User: How can a small protein cover a site where greasy helix faces are interspersed with charged and hydroxyl-bearing side chains? The target is the HTH-type transcriptional regulator SarZ from Alicyclobacillus, and the design is a 63-residue minibinder.

Target sequence: MNTERLDIVQKLDTIVERFVRGMRAHFPENKSGLTTTQLFVMRYLSFVQQAKSSEIARIAGLSPGAITQVCDELVRLHYVERVRSNEDRRVVYVSLTEDGKRQLRLLSIERTKKLGDLLDKLGEDDARQFLNLLERMVEILDNECDAPCHGRKGEAE

Starting binder: GPESPDQRLERNYIRVAKRKGYKFIEIAERRGYKDPEEALRLASVQAIAVFLAYFLFDDIDEQ

A model of the two together, with the target as the first chain:
Amino acid sequence: MNTERLDIVQKLDTIVERFVRGMRAHFPENKSGLTTTQLFVMRYLSFVQQAKSSEIARIAGLSPGAITQVCDELVRLHYVERVRSNEDRRVVYVSLTEDGKRQLRLLSIERTKKLGDLLDKLGEDDARQFLNLLERMVEILDNECDAPCHGRKGEAE
Amino acid sequence: GPESPDQRLERNYIRVAKRKGYKFIEIAERRGYKDPEEALRLASVQAIAVFLAYFLFDDIDEQ
Repeated sequence: MNTERLDIVQKLDTIVERFVRGMRAHFPENKSGLTTTQLFVMRYLSFVQQAKSSEIARIAGLSPGAITQVCDELVRLHYVERVRSNEDRRVVYVSLTEDGKRQLRLLSIERTKKLGDLLDKLGEDDARQFLNLLERMVEILDNECDAPCHGRKGEAE
Repeated sequence: GPESPDQRLERNYIRVAKRKGYKFIEIAERRGYKDPEEALRLASVQAIAVFLAYFLFDDIDEQ
């Protein structure tokens, strides 16, 4: 039992890292000229419309200086713009420009195309089984998270 | 040497993906999934889905 659990955990660690390495080799985002962190910031802004740099740093798990440098480059590329708050001039909001939104759309199309190519290489049966496993995972998560958000299953229902 | 922002972000995504996979293993054990290969498949699919959600962005559904 403990040996089987340890073996499963070790295989999971390896599979995740091998998958990340394989995805980077097949889907090189640097051909767009954008780094992974730049894309993360742009995607986050597409969902929230605008955010403080400190909020982006917290969500990304990165230092404020790192996020400032990323945002500086995104402004230089015309993908992000900054606006200071009139109420507190120390507060800077960032948001996507229209060019930034367009760039995200182009990258999403390219990613979807490359994922399709990968699923085609798996073949129909294996791609279908992958979808089935994802659906089972969603059902497990839904049963654990019927309550709001993080679904800490209460002793107290 | 010093870790670049991209390397740190990727490390954070991998850490989150692994933690979610460990949680699936725990859930599978509680639900009686005793087959280690099945538990690993479910955990692996979940970790991949988490990575895709954070690393490659969600699709912009079309109109």

Reply: It has to fit the nonpolar surface while leaving polar groups with either a partner or access to water. This binder approaches the task with two helices and a C-terminal loop. All the structures and binding effects discussed here come from computation rather than experiment.

User: With the starting binder as the current lead, what does Ile14Tyr/Leu40Val do?

Reply: Ile14, in the binder's first helix, rests on target Val20, while Leu40, in the second, sits among target Ile8, Lys11, Leu12 and Ile15. The modelled interaction gets weaker, and no reliable pose emerges. Tyrosine may crowd its site or valine may leave a gap, but the pair does not separate those effects.

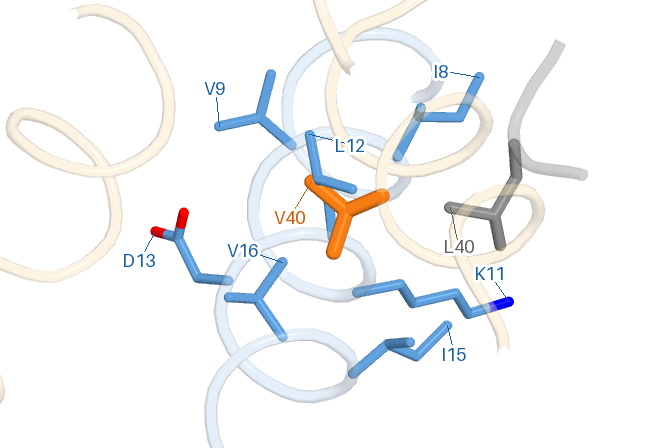
Leu40Val is overlaid on the earlier pose near target Ile8, Lys11, Leu12 and Ile15, with the old side chain gray, the new one orange and target residues blue. Only one of the repeated predictions is pictured each time, with dashes for its possible hydrogen bonds; only those that persist from model to model count as bonds in the text.

User: What about Leu40Trp alone?

Reply: This replaces the same leucine, between target Ile8, Lys11, Leu12 and Ile15, and is expected to hurt. The variant cannot be placed with confidence, though a rigid indole plausibly fits this patch less well than leucine.

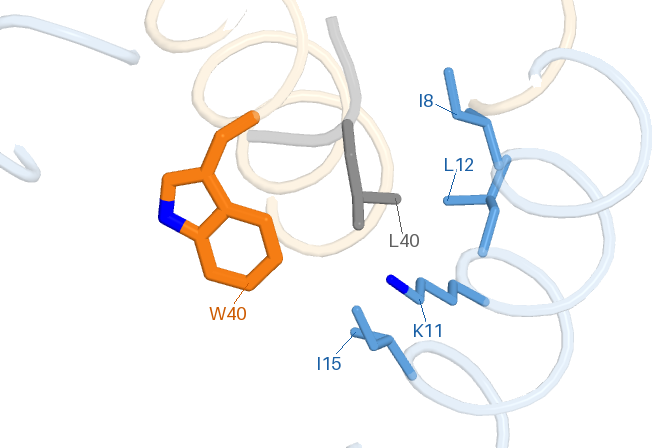
Leu40Trp is laid onto the earlier pose beside target Ile8, Lys11, Leu12 and Ile15.

User: And Lys18Arg?

Reply: Lys18, in the binder's first helix, lies against target Asp13, Val16 and Glu17, forming a salt bridge with the last. Predicted binding weakens. The charge is preserved, and without a trustworthy pose the contacts offer no explanation.

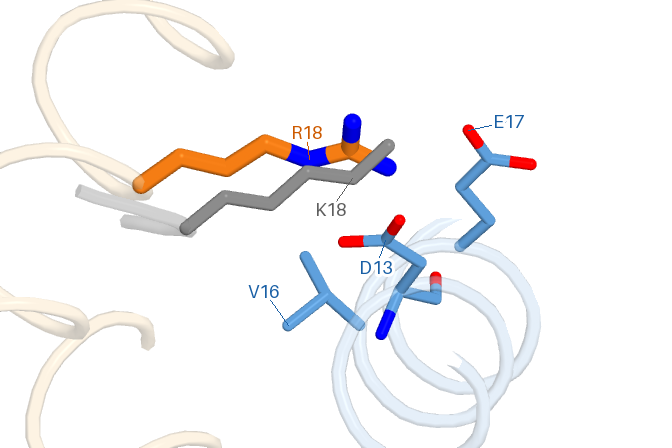
Lys18Arg is superimposed on the earlier pose with target Asp13, Val16 and Glu17.

User: How does Leu52Phe fare?

Reply: Leu52, in the binder's second helix, only grazes target Phe19 and Met23. The mutation weakens the modelled interaction. The resulting geometry is uncertain, but light contact need not mean there is room for an aromatic ring.

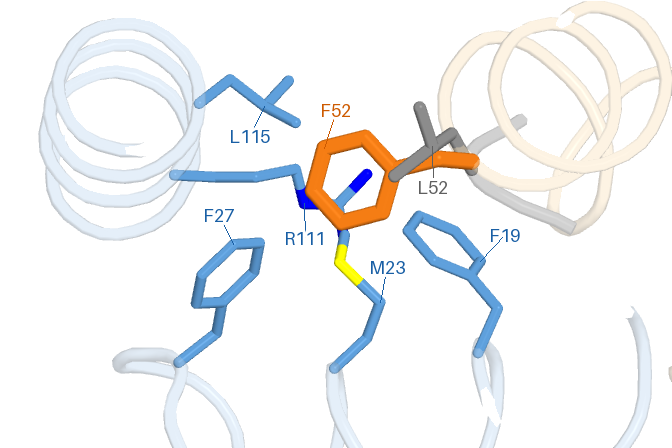
Leu52Phe appears with target Phe19, Met23, Phe27, Arg111 and Leu115.

User: What happens with Phe24Met?

Reply: From the first helix, binder Phe24 meets target Met137, Ile140 and Leu141. The change is expected to help, and this variant becomes the current lead. Methionine keeps those partners, while binder Tyr22, Ile25 and Ser44 gain contacts with target Asp13, Val9 and Ile15, respectively. A flexible nonpolar chain may let both helices settle more closely.

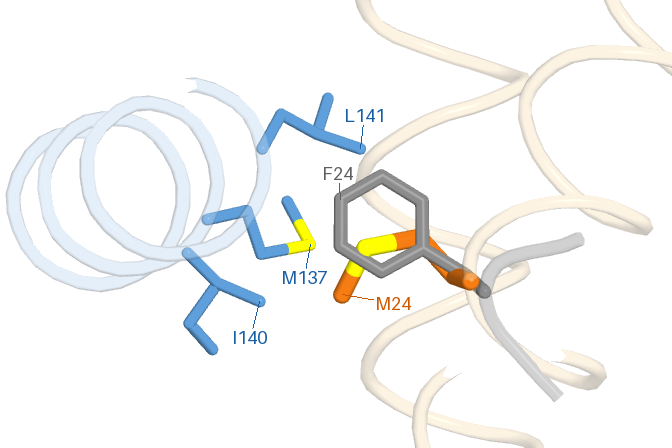
Phe24Met is shown against target Met137, Ile140 and Leu141.

User: What does Lys18Arg do on that background?

Reply: The lysine still touches target Asp13 and Val16 and pairs with Glu17. Again the modelled interaction gets weaker. Arginine forms a salt bridge with target Asp13 and a hydrogen bond to its backbone, keeping Val16 but abandoning Glu17. Lysine's reach seems better suited to this pair of acids.

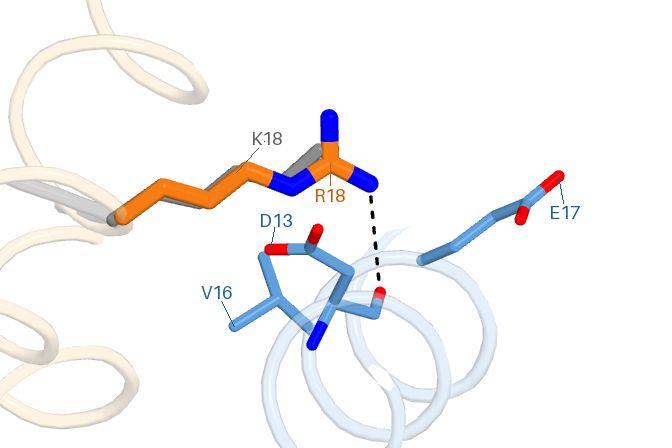
Lys18Arg is drawn beside target Asp13, Val16 and Glu17.

User: And Leu9Lys/Phe51Ile?

Reply: Binder Leu9, in the first helix, contacts target Thr36, Thr37, Phe40 and Ala60. Binder Phe51, in the second, covers target Phe19, Val20 and Met23. Predicted binding is far weaker, with no dependable pose. Burying a charge could be costly, as could a beta-branched residue in the helix, but neither mutation can be singled out.

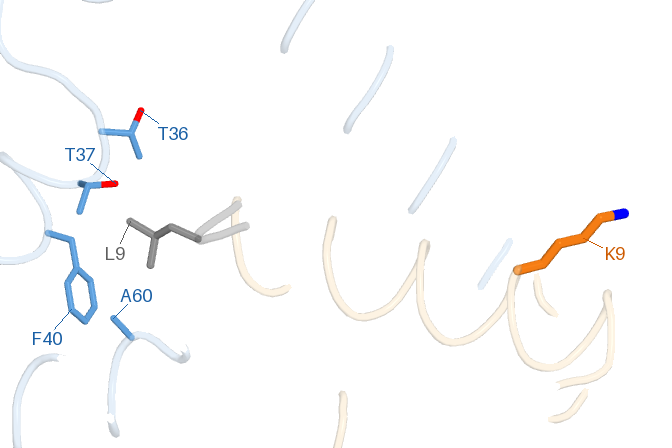
Leu9Lys is overlaid on the earlier pose among target Thr36, Thr37, Phe40 and Ala60.

User: What about Ser44Phe?

Reply: This small residue in the binder's second helix touches target Ile15. The mutation is expected to hurt badly. No convincing complex results, perhaps because a phenyl ring holds apart helices that approach closely here.

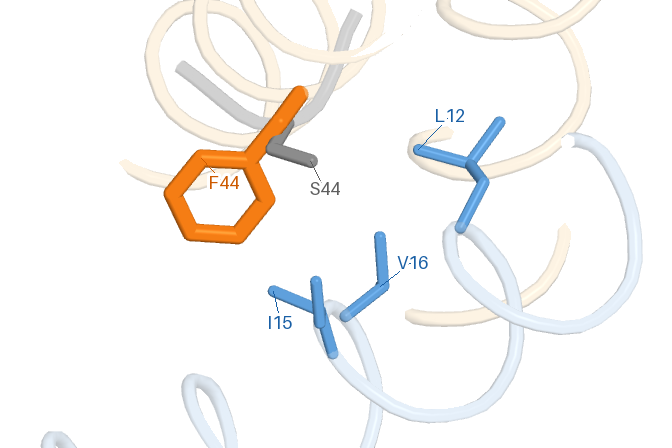
Ser44Phe is shown with target Leu12, Ile15 and Val16.

User: How does Tyr33Gly compare?

Reply: Tyr33, in the loop joining the binder's helices, leans on target Ile8. The modelled interaction becomes much weaker, and the placement is uncertain. Glycine removes the ring and frees the backbone, so both packing and the shape of the turn may suffer.

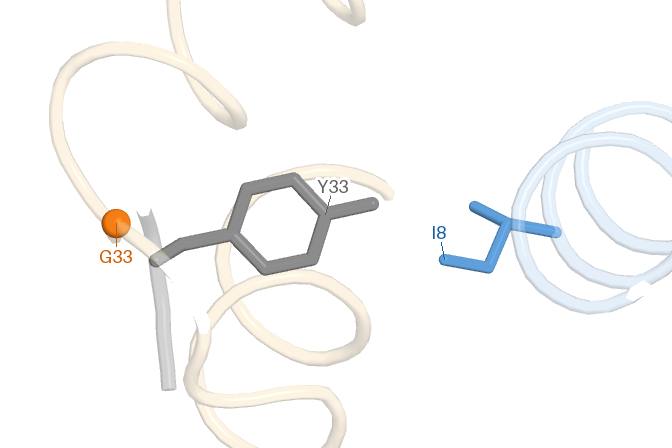
Tyr33Gly is laid onto the earlier pose next to target Ile8.

User: And Gly21Ile?

Reply: Gly21, in the binder's first helix, just brushes target Leu12. Predicted binding drops sharply. There is no reliable pose to inspect, but a bulky, branched side chain probably needs more space than this position offers.

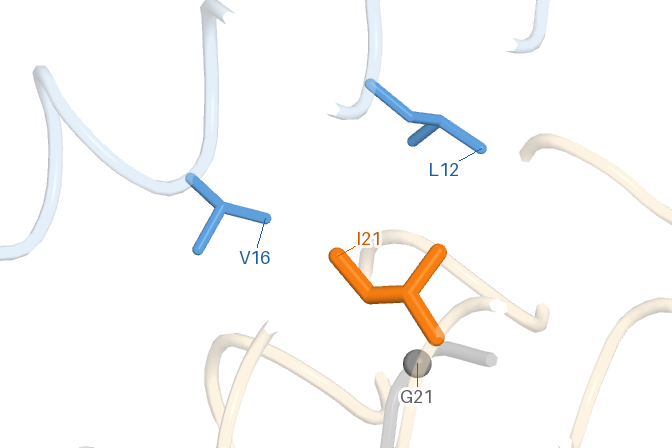
Gly21Ile appears near target Leu12 and Val16.

User: What does Phe51Leu do?

Reply: The binder's ring lies across target Phe19, Val20 and Met23. With leucine the modelled interaction gets stronger, so the mutation joins Phe24Met in the current lead. Leucine keeps target Phe19 and Val20 and trades Met23 for Val16, while binder Phe55 gains target Val20. Some packing against target Arg5, Glu17 and Arg24 is lost. The smaller side chain may allow a snugger nonpolar cluster that outweighs those losses.

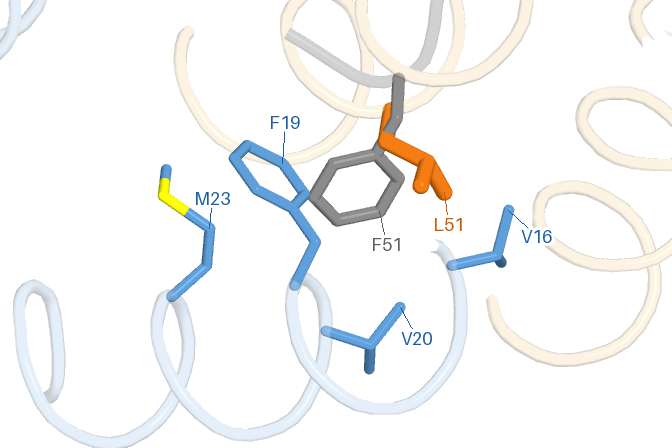
Phe51Leu is drawn with target Val16, Phe19, Val20 and Met23.

User: What about Glu62Leu?

Reply: Glu62, in the binder's C-terminal loop, has no steady partner on the target. Leucine is expected to help and is carried forward. It touches target Ala60 and makes a backbone-to-backbone hydrogen bond with target Ile59. Binder Asp58 also pairs with target Arg43, binder Asp59 meets target Tyr44, and binder Asp6 gains a backbone hydrogen bond to target Thr37. A nonpolar anchor probably helps hold the tail down.

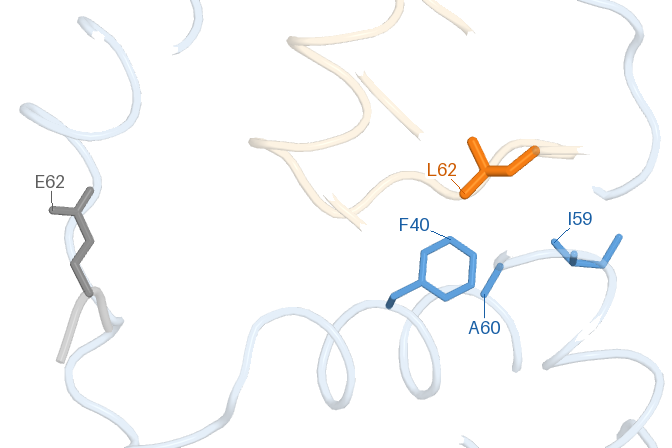
Glu62Leu is shown near target Phe40, Ile59 and Ala60, with the old binder laid onto the new pose.

User: And Ala47Leu?

Reply: Ala47, in the binder's second helix, makes only glancing contact with target Leu12 and Val16. The modelled interaction gets far weaker. Leucine does pack against both, but binder Lys18 loses its salt bridge to target Glu17, and binder Tyr22 and Ile25 lose packing on target Asp13 and Val9. The added bulk seems to lever the first helix away.

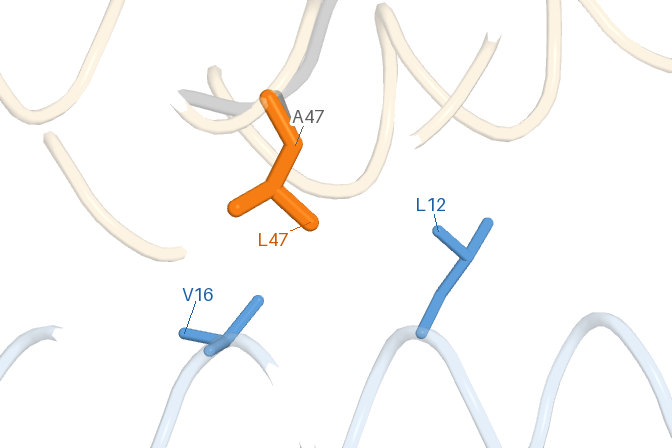
Ala47Leu appears beside target Leu12 and Val16.

User: How does Phe57Gly/Asp59Pro fare?

Reply: Both sit in the binder's tail. Phe57 touches target Leu39 and Arg111, and its backbone hydrogen-bonds to target Arg43. Binder Asp59 lies on target Phe40, Tyr44 and Phe47. Together the mutations strengthen the modelled interaction, and both enter the current lead.

Glycine keeps the backbone bond, proline contacts the same aromatics plus target Arg43, and binder Leu62 reaches target Phe40. The salt bridge from binder Asp58 to target Arg43 goes, as does some packing on target Ala60 and Ile140. Proline plausibly suits an aromatic patch better than a carboxylate does, though the credit belongs to the pair.

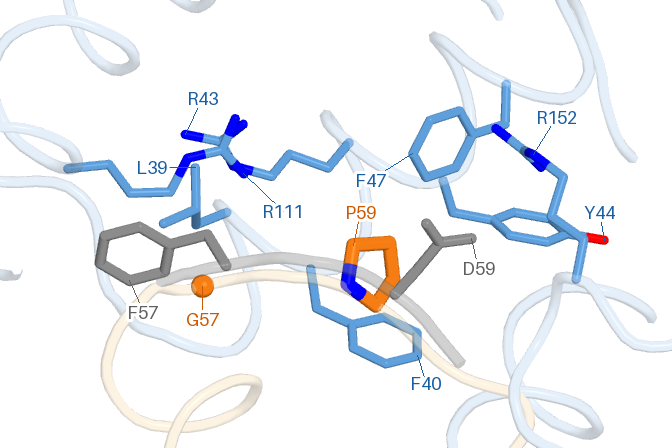
Phe57Gly/Asp59Pro is shown with target Leu39, Phe40, Arg43, Tyr44, Phe47 and Arg111.

User: What happens with Asp6Leu?

Reply: Near the start of the first helix, binder Asp6 hydrogen-bonds to target Thr36 and Thr37, including the latter's backbone. Leucine is expected to hurt greatly, and it leaves the pose unresolved. A large greasy group may fit poorly against this polar spot.

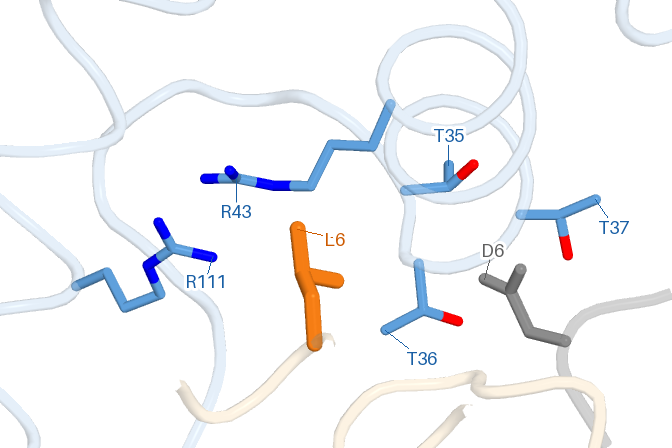
Asp6Leu is overlaid on the earlier pose near target Thr35, Thr36 and Thr37.

User: And Asp6Ala?

Reply: This removes the same side-chain bonds to target Thr36 and Thr37. Predicted binding is about unchanged, and the current lead keeps aspartate. Alanine bonds to target Thr37 through its backbone, binder Pro5 loses contact with that threonine, and binder Asp58 regains target Arg43. The carboxylate appears dispensable, which points to bulk as leucine's problem.

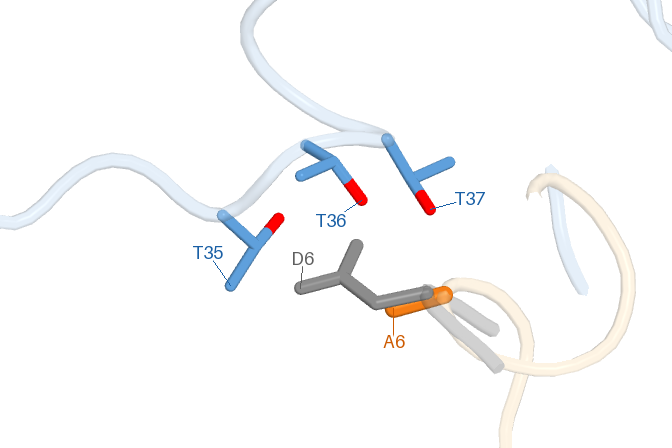
Asp6Ala is drawn beside target Thr35, Thr36 and Thr37.

User: What about Arg19Lys?

Reply: Arg19, in the binder's first helix, makes no lasting target contact. The modelled interaction stays much the same, so arginine remains. Lysine finds no partner either, which probably explains the indifference.

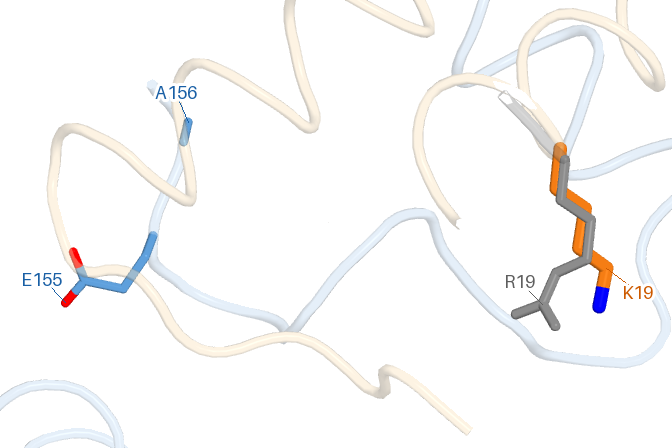
Arg19Lys appears with target Glu155 and Ala156.

User: How does Gly21Ala/Gly57Asn compare?

Reply: Binder Gly21 skims target Leu12, and binder Gly57 bonds through its backbone to target Arg43. The pair is expected to make little difference and is not kept. Alanine now rests on target Leu12, while asparagine retains the bond and adds target Leu39. Elsewhere, polar links to target Asn2 and Arg43 appear, and some packing on target Asp13 and Leu12 disappears. The gains and losses may cancel.

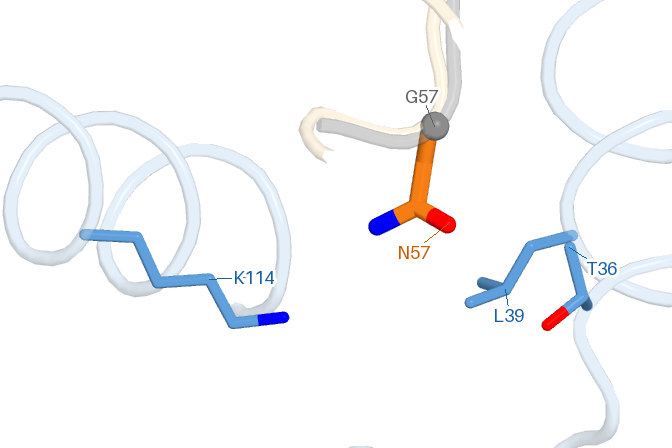
Gly57Asn is shown near target Thr36, Leu39 and Lys114.

User: And Ile27Lys?

Reply: Ile27, in the binder's first helix, scarcely reaches target Glu144. Predicted binding holds roughly level, leaving the current lead in place. Lysine also only grazes that glutamate, although binder Met24 picks up target Ile140. With no salt bridge formed, the nearby opposite charge seems to add little.

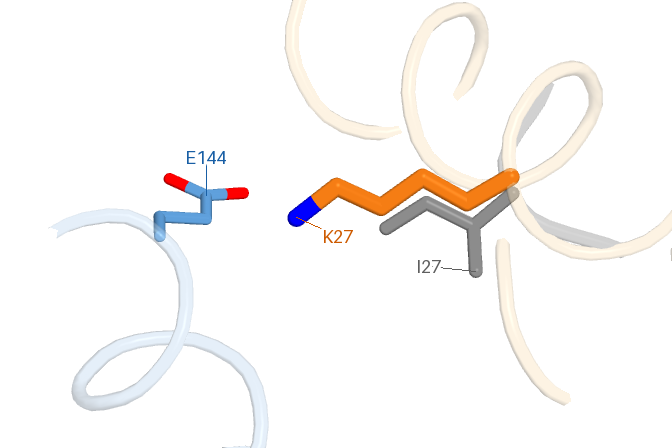
Ile27Lys is drawn next to target Glu144.

User: Which design ranks highest overall?

Reply: The one carrying Phe24Met/Phe51Leu/Phe57Gly/Asp59Pro/Glu62Leu. Its modelled interaction is far stronger than the starting binder's, and its interface is predicted with confidence.

Its sequence: GPESPDQRLERNYIRVAKRKGYKMIEIAERRGYKDPEEALRLASVQAIAVLLAYFLGDPIDLQ

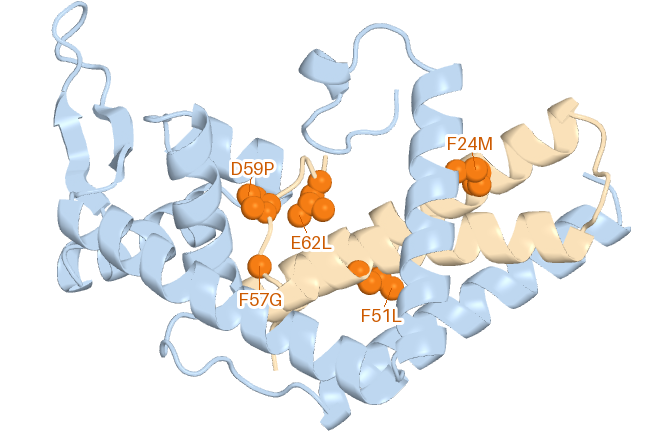
The whole final complex shows the target in pale blue and the binder in pale orange, with side chains that differ from the start as orange spheres.

User: So what does this target want from a binder?

Reply: The predictions favor medium-sized nonpolar side chains against its helices: binder Leu40 among target Ile8, Leu12 and Ile15, binder Leu51 on target Val16, Phe19 and Val20, and methionine over phenylalanine at binder position 24. They also favor keeping binder Tyr33 beside target Ile8. In the tail, they prefer Leu62 against target Phe40 and Ala60, and binder Gly57 together with Pro59, whose ring covers target Phe40, Tyr44 and Phe47.

Around that core, binder Lys18 is preferred to arginine opposite target Glu17. The model also pairs binder Glu10, Glu29, Glu38 and Asp58 with target arginines, and binder Arg30 and Arg31 with target Glu144, though no variant tests those positions.

What the predictions disfavor most consistently is added bulk at close approaches. Binder positions 6, 21, 44 and 47 do best with small residues, and positions 40 and 52 with leucine rather than a large ring.